The target was 4a-hydroxytetrahydrobiopterin dehydratase from Aquificaceae.

Target sequence: MSAEGKPKVYTPEELKSILSELPEWKLQDGYLTREIRLKNFTQVMMLLNAIAYLAEAYWHHPDVCLGFKHMVIKLKTHELDAITERDCILAKEIERLISLYQSRQ

Starting nanobody, numbered sequentially along its chain: QVQLAESGGGLVQPGGSLRLSCSASGGYFSIIIMGWYRQAPGKQRELVASILMFKRAVTNYADSVKGRFTISRDNVEKRVYLEMNNLKPEDTAVYYCNAFEIGAEYWGQGTQVTVSS

Here is the predicted structure of the unmutated complex.
Amino acid sequence: MSAEGKPKVYTPEELKSILSELPEWKLQDGYLTREIRLKNFTQVMMLLNAIAYLAEAYWHHPDVCLGFKHMVIKLKTHELDAITERDCILAKEIERLISLYQSRQ
Amino acid sequence: QVQLAESGGGLVQPGGSLRLSCSASGGYFSIIIMGWYRQAPGKQRELVASILMFKRAVTNYADSVKGRFTISRDNVEKRVYLEMNNLKPEDTAVYYCNAFEIGAEYWGQGTQVTVSS
Repeated sequence: MSAEGKPKVYTPEELKSILSELPEWKLQDGYLTREIRLKNFTQVMMLLNAIAYLAEAYWHHPDVCLGFKHMVIKLKTHELDAITERDCILAKEIERLISLYQSRQ
Repeated sequence: QVQLAESGGGLVQPGGSLRLSCSASGGYFSIIIMGWYRQAPGKQRELVASILMFKRAVTNYADSVKGRFTISRDNVEKRVYLEMNNLKPEDTAVYYCNAFEIGAEYWGQGTQVTVSS
């Protein structure tokens, strides 16, 4: 993050390196996107609330679409119309939540 | 599956210019980055230039080509171009088109660029 509070916009090589660590995410319609299948609606709601907490803590908010047993998470930095450091940090934290949550079973 | 096709290589004298072109086909997917790498005989493949294929066109260049080479894109047609000016014998190599999407990287067959008197 820059000293002025604006998120870093990555060079192509920096972005390639970071996104290689997020193999379950895809770029769709300009959004860094993650689709997740879950066991039941309780898991969907619990994951949503955990993501909401992270979004408030980092002050960076994804678009989230919900189904009965699935969730689609979409990230971008709207003011820059770009994928930035904020998107990637939050995506990594969300991926940690998904991994921890799925390992409970 | 994405397939990449390069064109524009050839033989040129030192100080000359060439323009390489690369097009992606086989289904338009979430290609994020396209670029050019080169490999001279006996050397490792190295980045020449790369460009972001969505939103703002952020570029990166190898130090050895800055000011001489320019990468550009046609994001609608998923094409990239490399304008090579003031070519030097050390630029002689096979130039490979490269495309990256999350989870996959694609390479062209390569095009020979030879800079010789």

All structures and changes in binding were predicted rather than measured.

## Candidate 1: positions 50 and 102

The binder received lysine in place of Ser50 and valine in place of Ile102. In CDR2, Ser50 had hydrogen-bonded to target Glu13; in CDR3, Ile102 had rested against target Leu19, Pro23, Trp25 and Lys26. Carrying both, the binder formed a far weaker predicted interaction than the starting design, which remained the running best. No reliable pose emerged. Lysine may have been too long for the site, or valine too short.

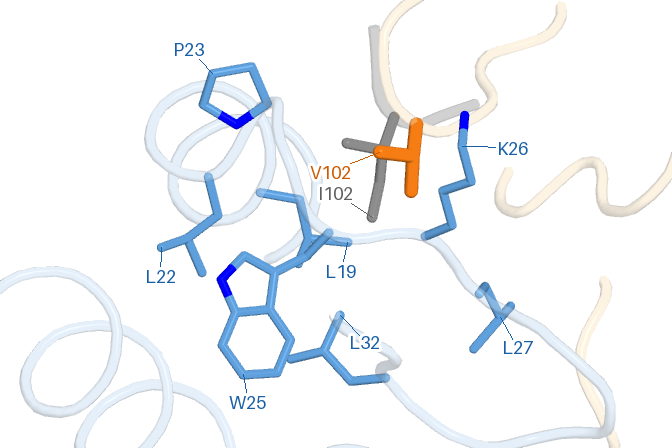
Valine (orange) in place of Ile102 (gray), overlaid on the earlier pose, with target residues including Leu19 and Trp25 in blue. Throughout, dashed lines are the polar contacts of just the one model drawn; a bond that most other predictions lack is treated as absent in the text.

## Candidate 2: positions 30 and 32

CDR1 took leucine in place of Ser30, which had grazed target Leu27, and methionine in place of Ile32, which had packed against it. Predicted binding dropped sharply. The binder could not be placed confidently, and neither replacement could be blamed alone.

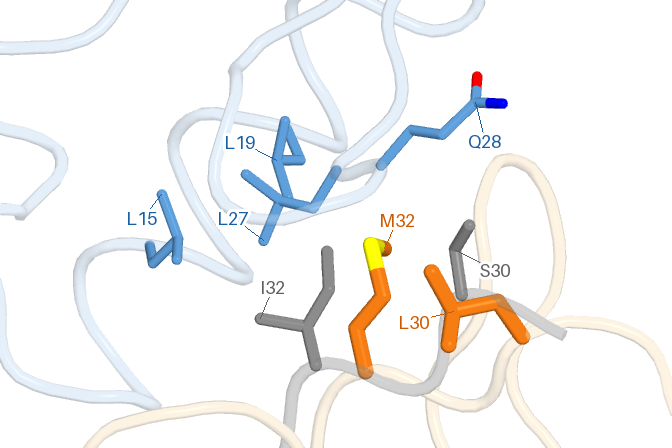
Leucine in place of Ser30 and methionine in place of Ile32, near target Leu19 and Leu27.

## Candidate 3: position 30

This candidate had glutamate in place of Ser30, at the edge of target Leu27. The replacement helped predicted binding, and the candidate became the running best. Glutamate also only brushed Leu27, so the contacts did not explain the gain.

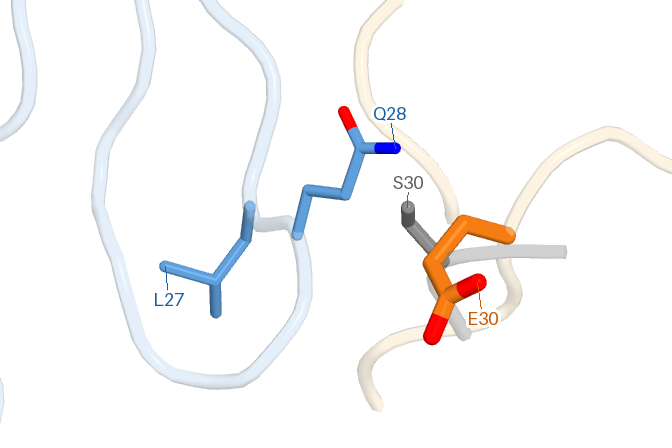
Glutamate in place of Ser30, with target Leu27 and Gln28.

## Candidate 4: positions 54 and 100

Tryptophan in place of Phe54 accompanied tyrosine in place of Phe100. The former ring had met target Leu15 and Leu27, the latter Lys16 and Leu19. The modelled interaction was weaker than that of the running best. Trp54 touched target Leu27, Gly30 and Ile83 but left Leu15, while Tyr100 kept only Lys16. Either lost leucine contact could have mattered.

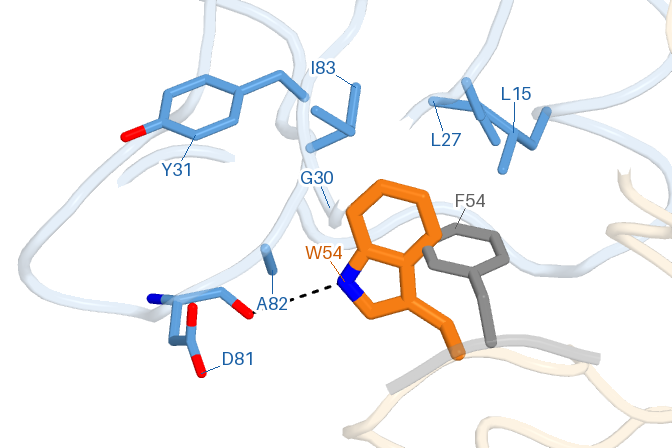
Tryptophan in place of Phe54, near target Leu15, Leu27 and Ile83.

## Candidate 5: position 105

CDR3 took glutamine in place of Glu105, which had formed a salt bridge with target Lys16. Computed binding fell steeply, and no dependable pose was found. Because glutamine has nearly the shape of glutamate but is neutral, the missing charge was the likely cause.

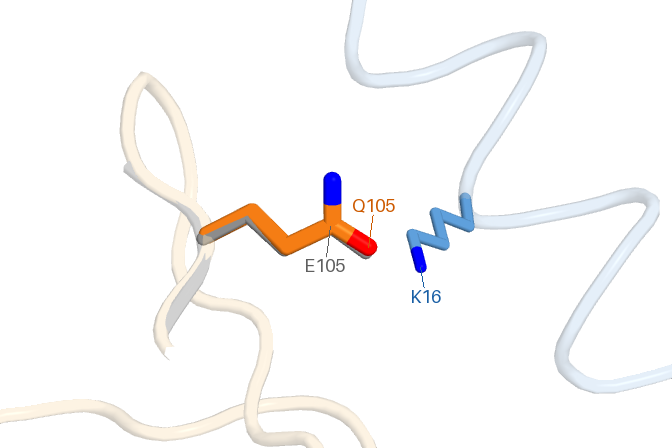
Glutamine in place of Glu105, overlaid on the earlier pose beside target Lys16.

## Candidate 6: positions 54 and 58

CDR2 received arginine in place of Phe54 and leucine in place of Val58. Phe54 had lain against target Leu15 and Leu27, while Val58 had skimmed Tyr10, Thr11 and Pro12. The pair badly hurt predicted binding and left the pose uncertain. A charge among leucines was plausibly costly, although Leu58 may have contributed.

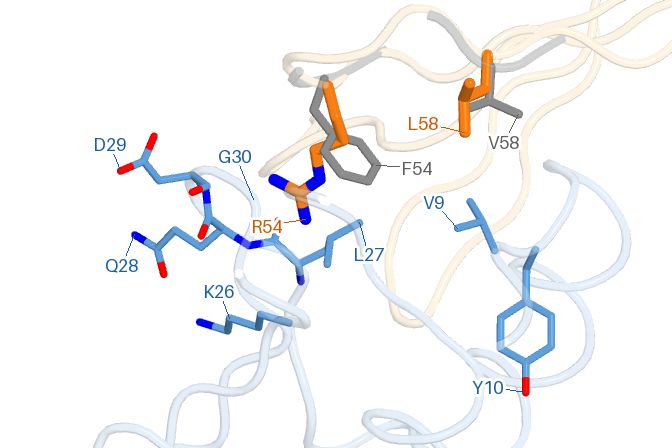
Arginine in place of Phe54 and leucine in place of Val58, overlaid on the earlier pose near target Tyr10 and Leu27.

## Candidate 7: position 55

Arginine stood in place of Lys55, a CDR2 residue then in faint contact with target Asp81. The predicted interaction roughly matched that of the running best, and lysine stayed. Arg55 made a salt bridge with Asp81 and a hydrogen bond to the backbone of target Asp29, but repulsion from nearby target Lys76 may have offset both.

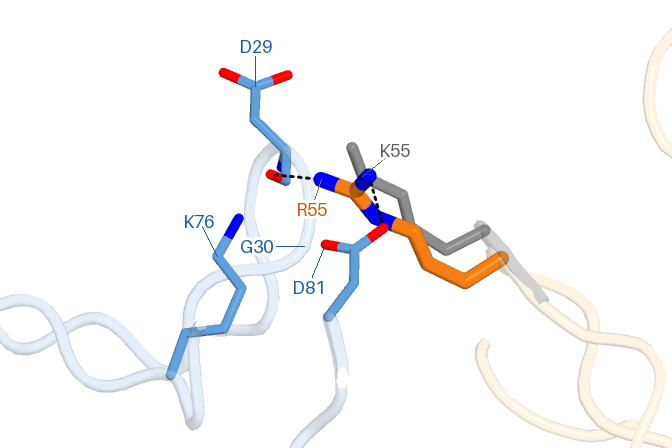
Arginine in place of Lys55, with target Asp29, Lys76 and Asp81.

## Candidate 8: position 29

CDR1 took glutamine in place of Phe29, whose ring had leaned on target Lys26. Predicted binding stayed about level, and the replacement was not kept. Gln29 scarcely reached Lys26, suggesting that this packing contributed little.

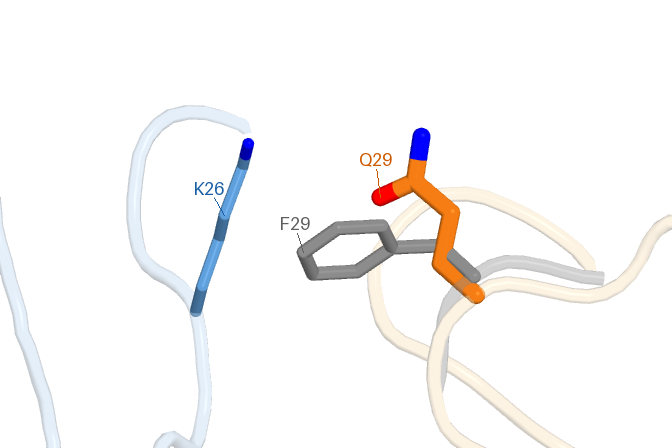
Glutamine in place of Phe29, beside target Lys26.

## Candidate 9: position 29

Aspartate was tried in place of Phe29, the same neighbour of target Lys26. It hurt computed binding severely, and no trustworthy pose resulted. Since glutamine had been tolerated, aspartate's charge or shorter reach was a likelier cause than loss of the ring. A nearby lysine did not guarantee a salt bridge.

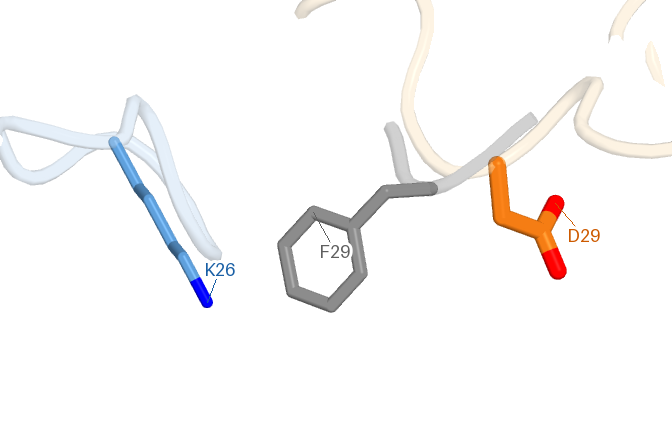
Aspartate in place of Phe29, overlaid on the earlier pose beside target Lys26.

## Candidate 10: position 30

The binder carried tyrosine in place of Glu30, which had lightly touched target Leu27. Its modelled interaction was far weaker than that of the running best. With no secure pose, contacts offered no explanation, though the ring may have been too bulky.

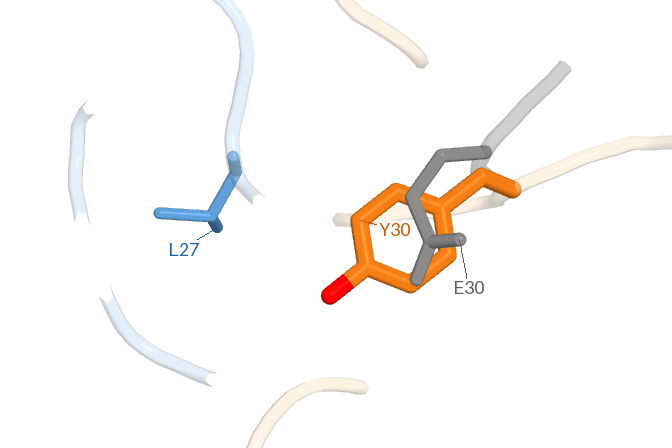
Tyrosine in place of Glu30, beside target Leu27.

## Candidate 11: positions 52 and 100

Threonine in place of Leu52 came with tryptophan in place of Phe100. Leu52, in CDR2, had contacted target Pro12; Phe100, in CDR3, had covered Lys16 and Leu19. Predicted binding rose, and both replacements entered the running best. Each retained its contacts, and binder Phe54 gained target Ala82. A broader ring at 100 or a smaller residue at 52 may have improved the fit.

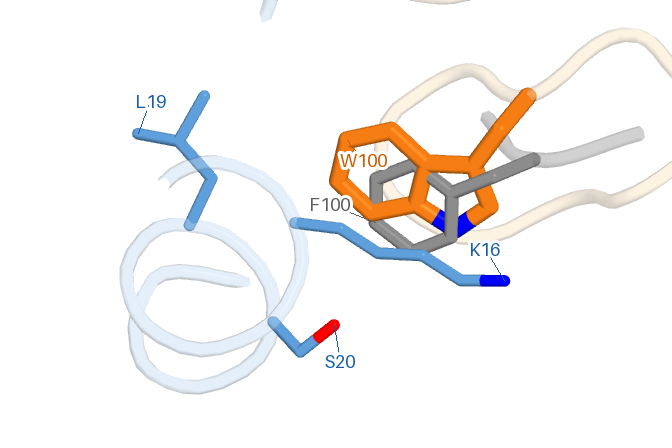
Tryptophan in place of Phe100, with target Lys16, Leu19 and Ser20.

## Candidate 12: position 32

CDR1 took phenylalanine in place of Ile32, then nestled against target Leu19 and Leu27. This greatly hurt predicted binding. Phe32 held no steady contact, and the salt bridge from binder Glu105 to target Lys16 disappeared. Binder Ile31 and Ile33 picked up target Leu27 and Leu15, respectively, suggesting that the ring did not fit and shifted the interface.

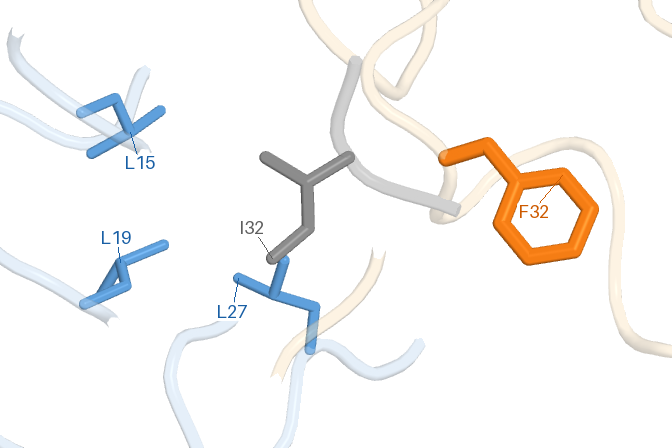
Phenylalanine in place of Ile32, with target Leu15, Leu19 and Leu27.

## Candidate 13: positions 54 and 102

Tyrosine in place of Phe54 was paired with leucine in place of Ile102. Phe54 had touched target Leu15, Leu27, Ala82 and Ile83, and Ile102 had touched Leu19, Pro23, Trp25 and Lys26. The computed interaction was much weaker than that of the running best. Tyr54 kept only the two leucines, Leu102 kept only Leu19, and binder Asn60 lost target Pro12. An added hydroxyl, a moved branch or both apparently spoiled a close fit.

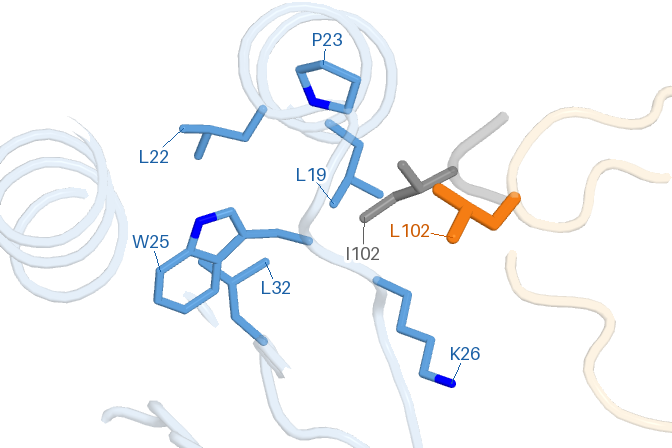
Leucine in place of Ile102, near target Leu19, Pro23, Trp25 and Lys26.

## Candidate 14: positions 33 and 100

The binder received leucine in place of Ile33 and phenylalanine in place of Trp100. Ile33, in CDR1, had met target Pro12 and Lys16, while Trp100 had met Lys16 and Leu19. Predicted binding dropped. Both positions kept their partners, but binder Phe54 lost target Ala82, a contact that had arrived with candidate 11. The binder may have sat a little differently.

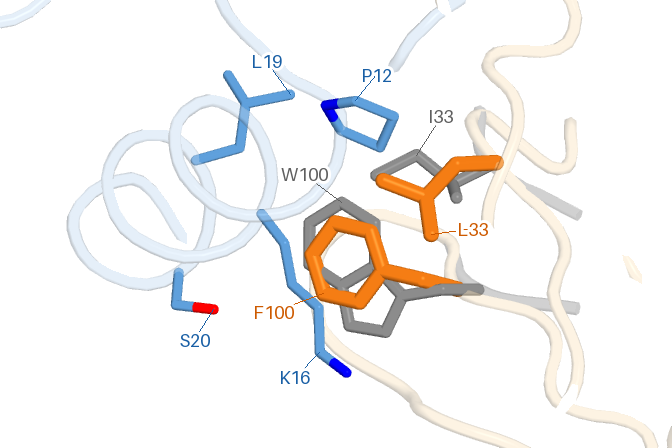
Leucine in place of Ile33 and phenylalanine in place of Trp100, with target Pro12, Lys16 and Leu19.

## Candidate 15: positions 55 and 56

CDR2 took arginine in place of Lys55 and tyrosine in place of Arg56. Lys55 by then formed a salt bridge with target Asp81, while Arg56 only grazed Glu79, Leu80 and Asp81. The pair helped predicted binding and joined the running best. Arg55 preserved the bridge, and Tyr56 settled against target Val9 and Leu80. This new nonpolar contact was the likelier source of the gain, since Arg55 alone had been neutral, albeit in an earlier design.

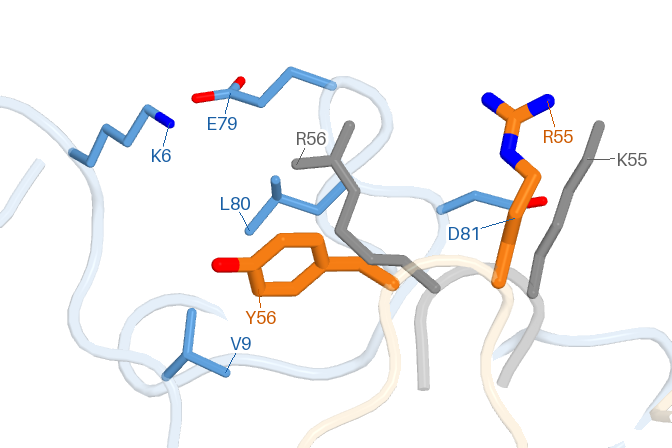
Arginine in place of Lys55 and tyrosine in place of Arg56, with target Val9, Leu80 and Asp81.

## Candidate 16: positions 58 and 100

Isoleucine in place of Val58 accompanied phenylalanine in place of Trp100. Val58 had rested on target Val9, and Trp100 on Lys16 and Leu19. The predicted interaction was far weaker than that of the running best. Those contacts persisted, and binder Tyr37 and Asn98 gained hydrogen bonds to Lys16, but Tyr56 lost target Val9. Ile58 may have crowded the tyrosine, though the smaller ring at 100 could also have contributed.

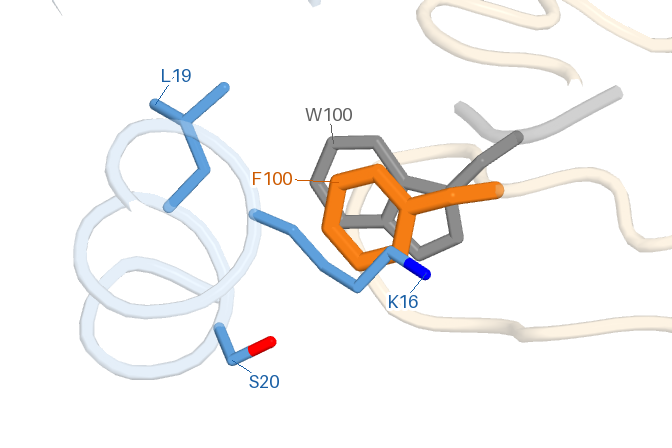
Phenylalanine in place of Trp100, with target Lys16, Leu19 and Ser20.

## Candidate 17: positions 101 and 105

CDR3 received glutamine in place of Glu101, which had no lasting target contact, and aspartate in place of Glu105, the partner of target Lys16. Modelled binding stayed about level, and neither was kept. Gln101 remained unengaged, while Asp105 maintained the salt bridge, suggesting that charge mattered more than length. New contacts from binder Phe29 and Glu30 to target Lys26, Leu27 and Gln28 brought no evident net benefit.

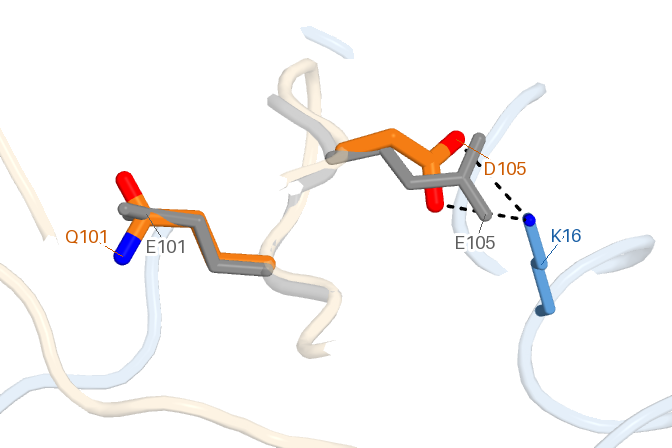
Glutamine in place of Glu101 and aspartate in place of Glu105, with target Lys16.

## Candidate 18: positions 50 and 54

Lysine in place of Ser50 came with tyrosine in place of Phe54. Ser50 had touched target Pro12 and hydrogen-bonded to Glu13; Phe54 had sat among Leu15, Leu27, Ala82 and Ile83. The pair severely hurt predicted binding, leaving no credible pose. Each replacement had appeared in another unfavorable pair, so either site may have lacked room, but neither was tested alone.

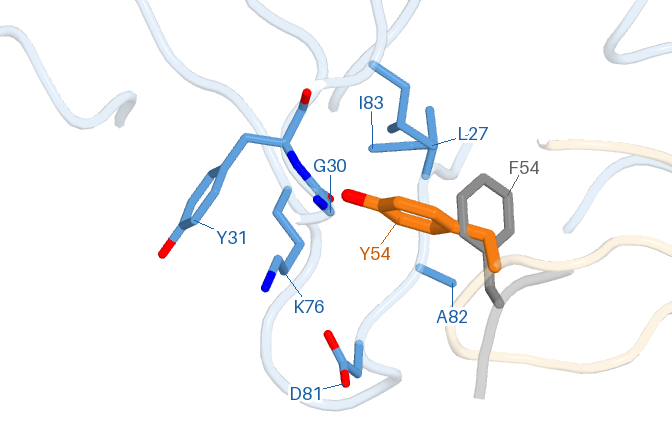
Tyrosine in place of Phe54, overlaid on the earlier pose near target Leu27, Ala82 and Ile83.

## Candidate 19: positions 30 and 100

The binder carried glycine in place of Glu30, by then packed against target Leu27, and glutamate in place of Trp100, which had covered target Lys16 and Leu19. Its computed interaction was far weaker than that of the running best, and its pose was unresolved. Glycine may have loosened CDR1, and glutamate probably could not supply the ring's nonpolar surface.

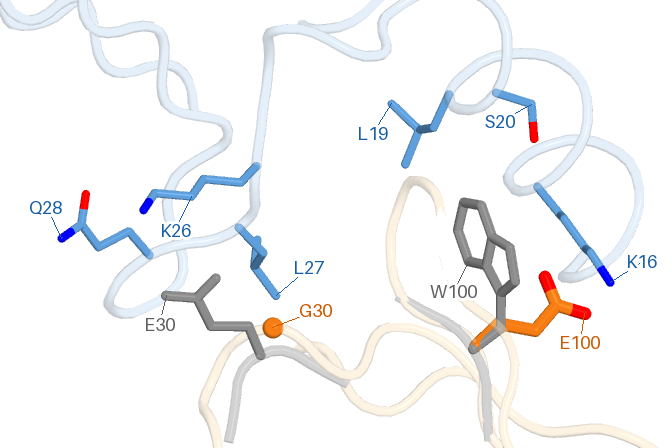
Glycine in place of Glu30 and glutamate in place of Trp100, overlaid on the earlier pose near target Lys16, Leu19 and Leu27.

## The resulting design

Candidate 15 was the best overall, with predicted binding far better than at the start. It carried Glu30, Thr52, Arg55, Tyr56 and Trp100.

Final sequence: QVQLAESGGGLVQPGGSLRLSCSASGGYFEIIIMGWYRQAPGKQRELVASITMFRYAVTNYADSVKGRFTISRDNVEKRVYLEMNNLKPEDTAVYYCNAWEIGAEYWGQGTQVTVSS

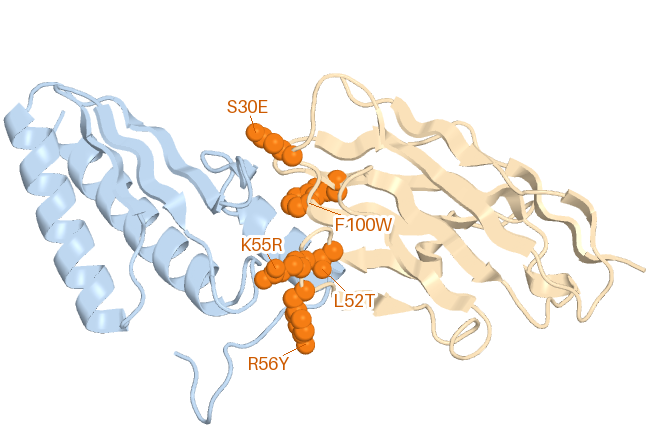
The whole final complex, with the target pale blue, the binder pale orange and side chains that differ from the start as orange spheres.

The predictions favored a closely fitted nonpolar core over target Leu15, Leu19 and Leu27, supplied by binder Ile32, Phe54, Trp100 and Ile102. Binder Ile33 and Thr52 covered target Pro12, while Tyr56 and Val58 extended the packing to target Val9. Most of these preferences came from paired replacements and were therefore tentative.

Around that core, the favored binder offered an acid at 105 for target Lys16, a basic residue at 55 for Asp81, and small hydrogen-bonding residues, Ser50 and framework Asn60, for Glu13. Glutamate was preferred at 30, for unclear reasons.

Single replacements argued against aspartate at 29, aromatic rings at 30 or 32, and loss of charge at 105. Paired ones cautioned against lysine at 50, larger or more polar residues at 54, larger residues at 58, and giving up Trp100 or Ile102, even for close chemical relatives.